The target is a type-1 secretion protein from Salmonella enterica, or possibly one domain of it. The site is a set of largely hydrophobic strands with their adjoining loops and helices.

Target sequence: MVTTHDVLFTGTIESNFALKPQNDRGRVLKALHLANCGFILQHPMGLKFPVNFMAKNLSSGQQQQLLLARSLSSNASVFLWDEPTSNLDENTEKQIFDNLDEFIHGKTLIMVTHRRYLIKYFDRVLVMKGGKIIRDCSPDKLLM

Starting 70-residue minibinder: NLYLYSPPSSKNGKSALIYADEEDSEIVKKVLSKKKGKGSLWSLKLDSDEEVEKFAEEILEELKKEAEKQ

Predicted starting complex, target first:
């Protein structure tokens, strides 16, 4: 069972993905693409880009994108994400979920969000209100 | 709102969303924290479709229990 922490540690992008002799750089590059990390992939330093103390050289949105990429680079079958893109603008968020379409095949994603426009990307939606589950249905029934 | 498990045998993948305001998302965070500890991004490797299904059902059951307490 694999669990991902919510913090980037001082070092480099590469070291945050725990690249080892057996780790696949291609998997890391794919994960960065899925999480829309152009700011790393297009940077001259690439995977050697530094992560400073408490990731202070990265915006909160960039930190979320990198944490999401690290989660995606794992060899997992189930992902549990609580507000994973809360600091991202809508266009960046939509691009990430567009990218995930093929990746999620054969995997399970459970996600919490308050952003209604994400509903269409999921197969099943639980609506919580007043501390209760008031809907449990497909997005089609919520978006009509 | 929470994505709940569907069988991995589906090539389309399965996903569920918990659509919740800030107060209700704290309920979900409590349930997830009990199962996985602190944090907001967890990933798991489970060995079979049956284990994945059982795990997802346990999450749903705990969420429903916690919601009823509120």
């Amino acid at each position: 069972m694999v669990t991902t922490h919510d913090v980037l540690f001082t070092g480099t992008i590469e070291s945050n993905f725990a690249l080892k002799p057996q780790n696949d750089r291609g998997r890391v590059l794919k994960a960065l693409h899925l999480a829309n990390c152009g700011f790393i992939l297009q940077h001259p330093m690439g995977l050697k880009f530094p992560v400073n103390f408490m990731a202070k050289n990265l915006s909160s949105g960039q930190q979320q994108q990198l944490l999401l990429a690290r989660s995606l680079s794992s060899n997992a079958s189930v992902f549990l994400w609580d507000e994973p893109t809360s600091n991202l603008d809508e266009n960046t968020e939509k691009q990430i979920f567009d990218n995930l379409d093929e990746f999620i095949h054969g995997k399970t994603l459970i996600m919490v969000t308050h952003r209604r426009y994400l509903i269409k990307y999921f197969d099943r939606v639980l609506v919580m209100k007043g501390g209760k589950i008031i809907r449990d249905c497909s997005p089609d029934k919520l978006l009509m | 709102n929470l994505y709940l498990y569907s069988p991995p045998s589906s090539k389309n993948g399965k996903s569920a969303l918990i659509y919740a305001d800030e107060e209700d998302s704290e309920i979900v965070k409590k349930v997830l924290s009990k199962k996985k500890g602190k944090g907001s991004l967890w990933s798991l490797k489970l060995d079979s479709d049956e284990e994945v299904e059982k795990f997802a059902e346990e999450i749903l059951e705990e969420l429903k229990k916690e919601a009823e307490k509120q």

The binder's first strand pairs with target L109 to T113 on one side and D123 to M128 on the other, while its second runs along target S77 to L80. Every gain, loss or lack of effect described here, like every structure, is computed rather than measured. Each candidate makes its swaps on the parent, the best design so far.

## Candidate 1: P8A + L46S

Both are loop positions: P8 grazes target G106, and L46 rests on target V78. Predicted binding is essentially unchanged, and the parent stays. A8 makes no steady contact. S46 loses V78 but keeps the backbone hydrogen bond to target S77, suggesting that the leucine side chain is dispensable.

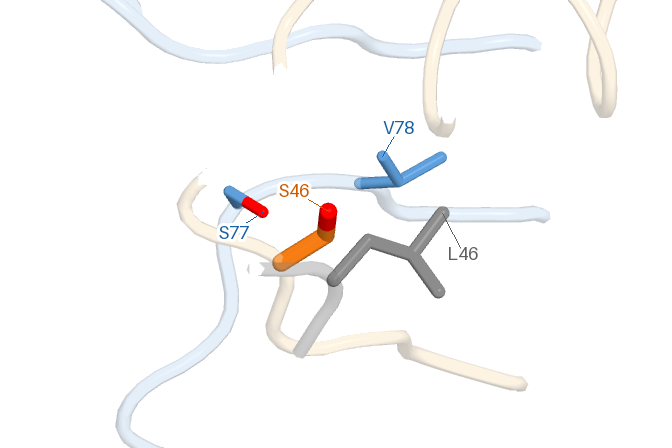
L46S beside target S77 and V78, with the old side chain gray, the new one orange and target residues blue. The close-ups each come from a single predicted structure, whose polar contacts are dashed; the text follows the consensus of the predictions, so the two can differ.

## Candidate 2: N1Q + S15V + K45E

Terminal N1 contacts target V125 and L126, first-strand S15 meets target L109 and F122, and loop residue K45 touches target N75. The set is predicted to be harmless but is not kept. V15 adds target I104 and E45 reaches target M1, while Q1 loses its packing. Gains and losses may cancel.

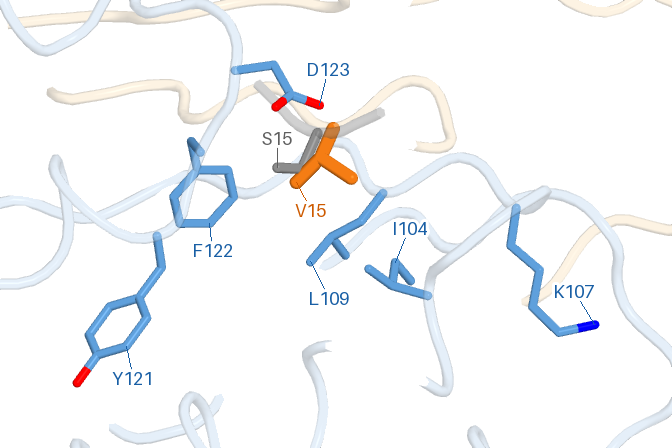
S15V among target I104, L109, F122 and D123.

## Candidate 3: Y19L + V52M

First-strand Y19 lies against target H114, R115, R116 and V127; V52, in the second helix, touches target V78. Predicted affinity is much higher, and this becomes the parent. L19 trades R115 for target T113, and M52 adds target S77. Leucine may fit better than the bulky ring, and methionine offers extra reach, but neither swap is tested alone.

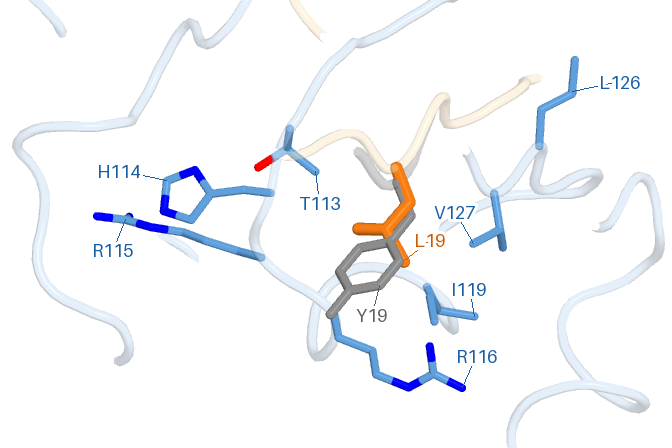
Y19L against target T113 to R116 and V127.

## Candidate 4: L2A + I27V + Q70E

Loop residue L2 has no steady contact, first-helix I27 covers target M128 and G131, and terminal Q70 also meets G131. The combination is expected to hurt badly and is dropped. A2 stays free, V27 keeps only M128, and E70 merely brushes the target. Looser packing around G131 may contribute, though the responsible swap is unclear.

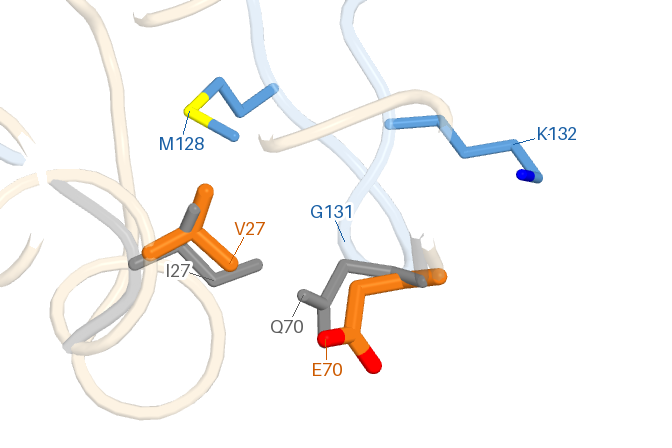
I27V and Q70E near target M128, G131 and K132.

## Candidate 5: D24G + W42F

First-helix D24 contacts target M128 and K129 and hydrogen-bonds to the backbone of target K129 and G131. Second-strand W42 touches target V2, T4 and L80. This is a better predicted binder, and both swaps carry forward. F42 retains only L80. G24 makes little contact, but binder D21 now pairs with the backbone of target M128. Glycine may let that turn settle, or the smaller ring may fit more easily.

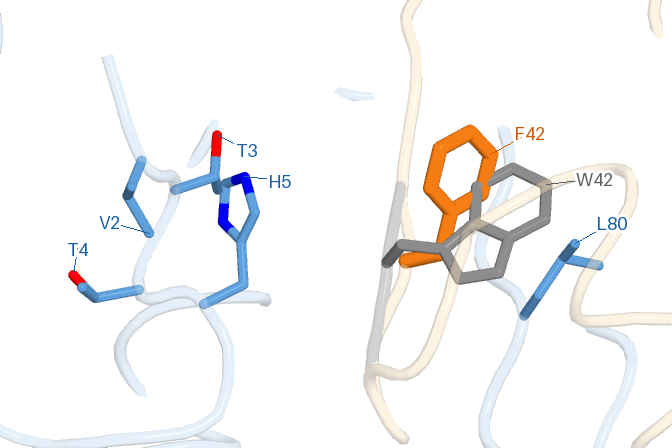
W42F with target V2, T4 and L80.

## Candidate 6: I18E + E23K + S40A

First-strand I18 sits among target I110, V112 and M128. First-helix E23 touches target G130, and loop residue S40 hydrogen-bonds to target D6 and D82. Predicted binding is sharply reduced, so the parent stands. The variant cannot be placed reliably, leaving its contacts unknown. A charge in the hydrophobic surroundings of binder position 18 is a plausible cause.

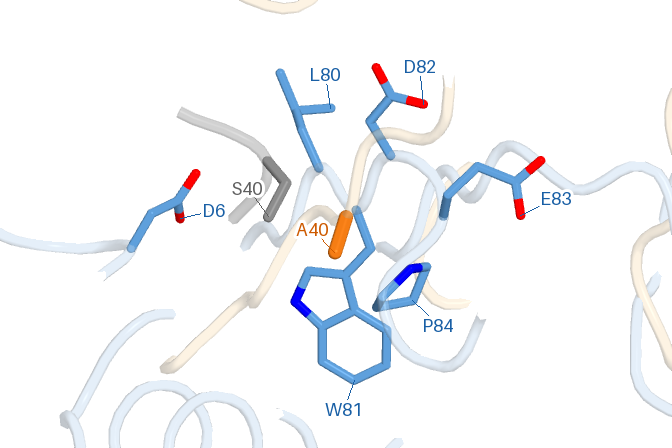
S40A, overlaid on the parent's pose, near target D6 and D82.

## Candidate 7: V28N + L46M

V28, in the first helix, leans on target V112, and L46 on target V78. Predicted affinity is lower, and neither swap is kept. Both new residues keep those partners, but binder D21 loses its backbone pairing. Polar asparagine against a valine seems the likelier liability, since binder position 46 has already tolerated serine.

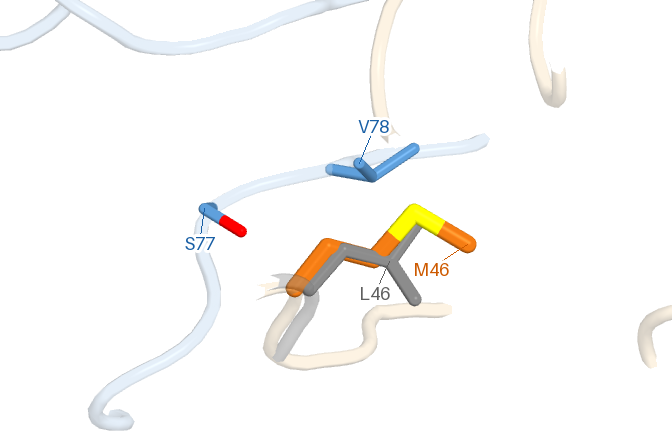
L46M next to target S77 and V78.

## Candidate 8: K11R + I18V

Loop residue K11 skims target D123, while I18 contacts target I110, V112 and M128. The pair is expected to make little difference, and the parent remains. R11 makes only glancing contacts. V18 loses I110 but preserves the other partners and the strand pairing, so a smaller branched hydrophobe appears sufficient.

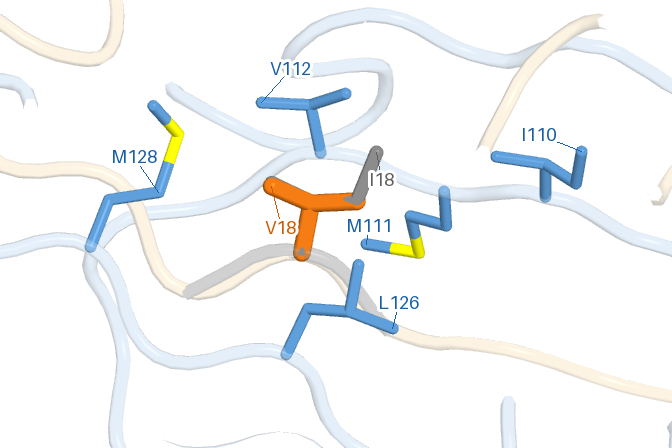
I18V among target I110, V112 and M128.

## Candidate 9: Y5F + D21N + K45F

All three lie in loops. Y5 and K45 hardly reach the target, whereas D21 touches target K129 and bonds to the backbone of target M128 and G130. The swaps are predicted to be very harmful and are discarded. F5 gains target T108, F45 stays peripheral, and N21 loses the aspartate's hydrogen bonds. That loosened turn may explain the drop.

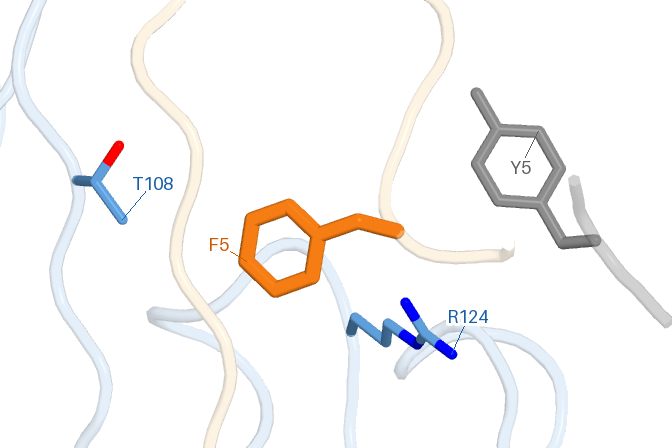
Y5F near target T108 and R124, with the parent overlaid on the new pose.

## Candidate 10: L46R + E57Q

L46 contacts target V78, and second-helix E57 forms a salt bridge with target R124. The result is a poorer predicted binder, which is set aside. R46 leaves V78, and neutral Q57 only grazes R124. Because candidate 1 loses the same V78 contact without evident cost, the missing salt bridge is the stronger suspect.

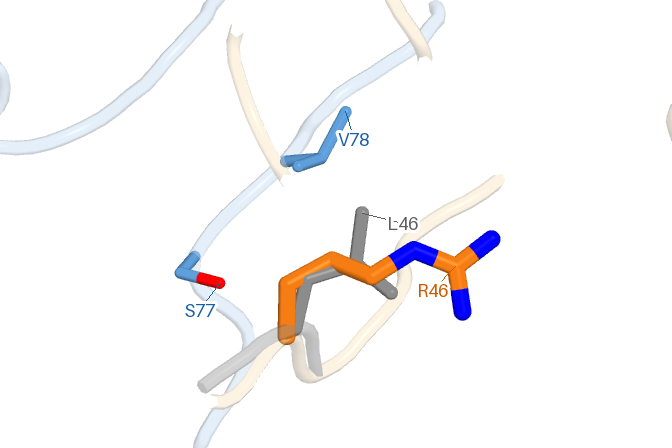
L46R alongside target S77 and V78.

## Candidate 11: L17Q + K45Q + Q70M

First-strand L17 nestles among target M111, T113, L118, I119 and F122; K45 and Q70 sit at the fringe of the interface. Predicted affinity is far lower, and the parent is retained. Q45 gains a hydrogen bond to target N75 and M70 stays marginal, but the Q17 side chain holds only F122. A polar amide probably suits this greasy pocket poorly.

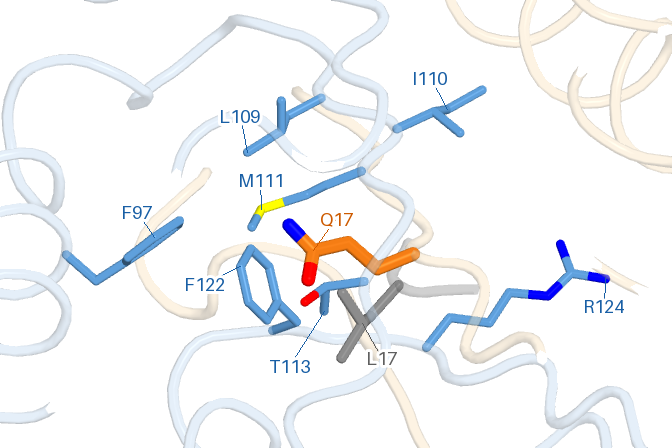
L17Q with target M111, T113 and F122.

## Candidate 12: A20S + S43Y + A67V

First-strand A20 pairs with target T113, second-strand S43 touches target F79, and second-helix A67 meets target I133. Predicted binding is reduced, so the swaps are dropped. S20 keeps its pairing, Y43 adds target S71, S74 and A76, and V67 adds target K132. However, binder I18, L19 and L60 all lose hydrophobic contacts, so added bulk may be shifting the central packing.

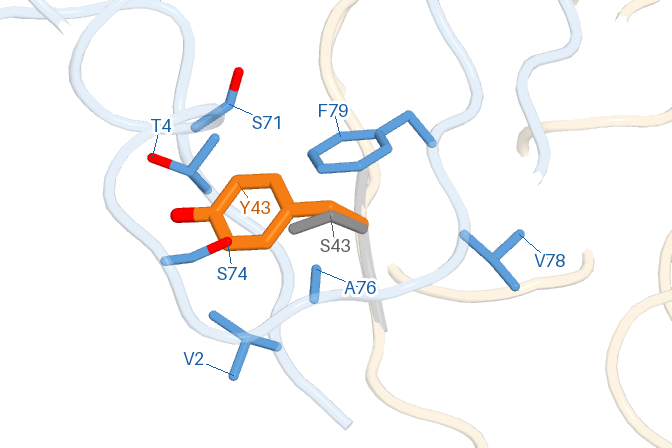
S43Y beside target S71, S74, A76 and F79.

## Candidate 13: L17H + L60E

L17 occupies the pocket around target M111 and F122, and second-helix L60 covers target I110 and L126. This pair is expected to hurt greatly and is not adopted. H17 loses M111. E60 exchanges its packing for a salt bridge to target R124, while approaching the like charge of target D136. Either loss of hydrophobic character could be costly.

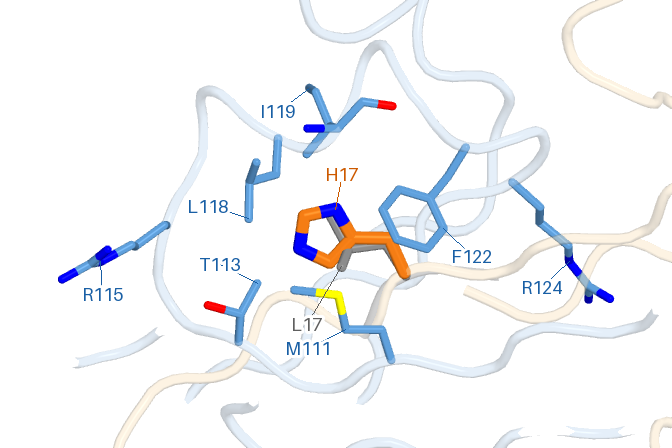
L17H amid target M111, L118, I119 and F122.

## Candidate 14: K11G + L19R

K11 has only a passing contact with target D123, while L19 lies against target T113 to R116 and V127. The candidate is a much poorer predicted binder, and the parent stays. G11 has no steady partner. R19 keeps its backbone pairing, but its side chain meets only target H114. A positive charge is probably unwelcome beside target R115 and R116.

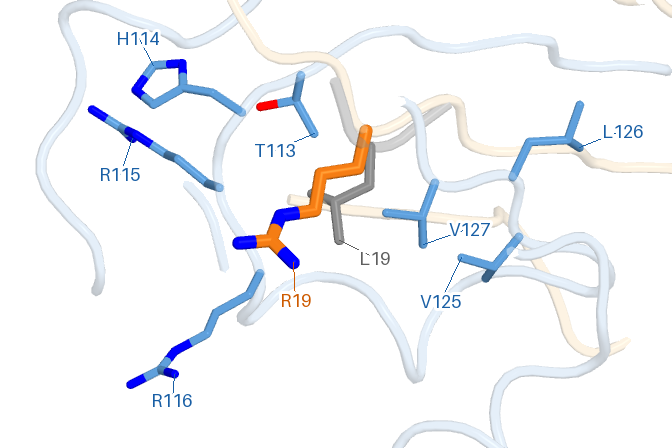
L19R near target H114, R115, R116 and V127.

## Candidate 15: L17H + S40W

L17 fills its hydrophobic pocket, and S40 bonds to target D6 and D82. Predicted affinity falls steeply, and neither swap carries forward. H17 keeps all of leucine's partners, and W40 reaches target Q64, L67 and P84, so the contacts explain little. Every candidate with a polar residue at binder position 17 fares badly, which points to a cost of burying histidine, though tryptophan's bulk may contribute.

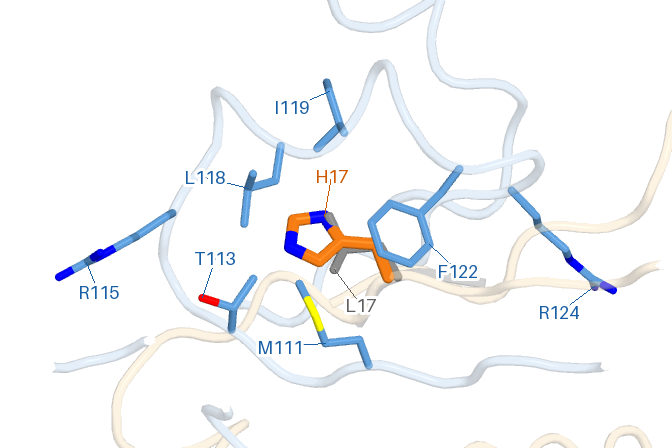
L17H with target M111, T113, L118, I119 and F122.

## Candidate 16: S6P + I27V + S40K

Loop residue S6 has no steady contact, and I27 touches target M128 and G131. S40 bonds to target D6 and D82 through its backbone, and to D6 through its hydroxyl too. Predicted binding is improved, making this the parent. P6 stays off the target, V27 keeps both partners, and K40 retains only the backbone bonds. Proline may stiffen the loop, and lysine may complement the acidic surroundings, although it forms no salt bridge. I27V also appears in candidate 4, so it is unlikely to explain that loss alone.

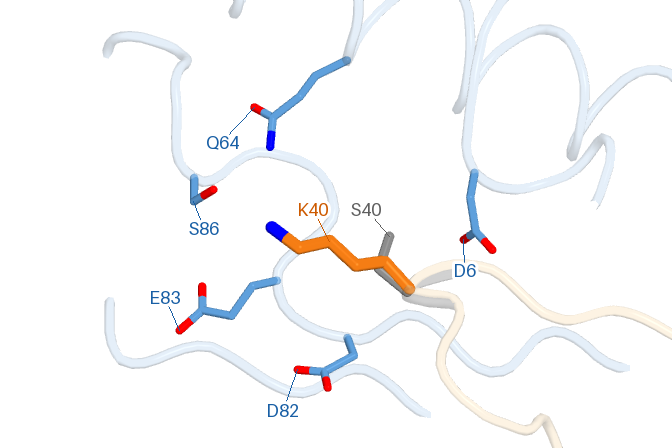
S40K near target D6, D82 and E83.

## The resulting design

Candidate 16 is the best overall, carrying S6P + Y19L + D24G + I27V + S40K + W42F + V52M. Its predicted binding is far better than the starting design's, and its interface is modelled with confidence.

Final sequence: NLYLYPPPSSKNGKSALILADEEGSEVVKKVLSKKKGKGKLFSLKLDSDEEMEKFAEEILEELKKEAEKQ

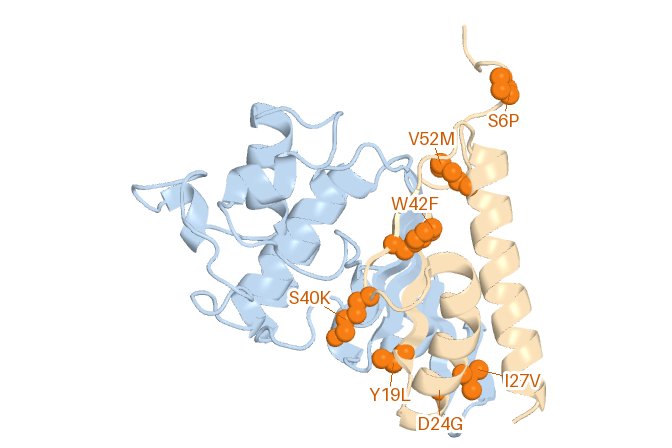
The whole final complex, with the target pale blue, the binder pale orange and side chains that differ from the start as orange spheres.

## What this target wants

The predictions favor a binder that pairs its backbone with the target's strands through positions 14 to 20 and 40 to 44, supported by hydrophobic side chains. On the first strand they favor leucine at 17, isoleucine or valine at 18, and leucine at 19. Binder L41, F42, V28 and the helical face of M52, F55, I59, L60 and L63 supply further nonpolar packing, though several of these are never varied.

At the edges, the models favor binder D21 at the turn by target M128 to G130, and binder E57 opposite target R124. Glycine at binder position 24 and lysine at 40 both belong to improved candidates, while 15 accepts valine and 46 accepts serine.

The predictions argue against polar or charged side chains at binder positions 17, 18, 19, 28 and 60, and give no support for large aromatics at 40 or 43, despite the contacts they add. Because every candidate combines swaps, these preferences remain inferences, with the most consistent evidence for keeping position 17 hydrophobic.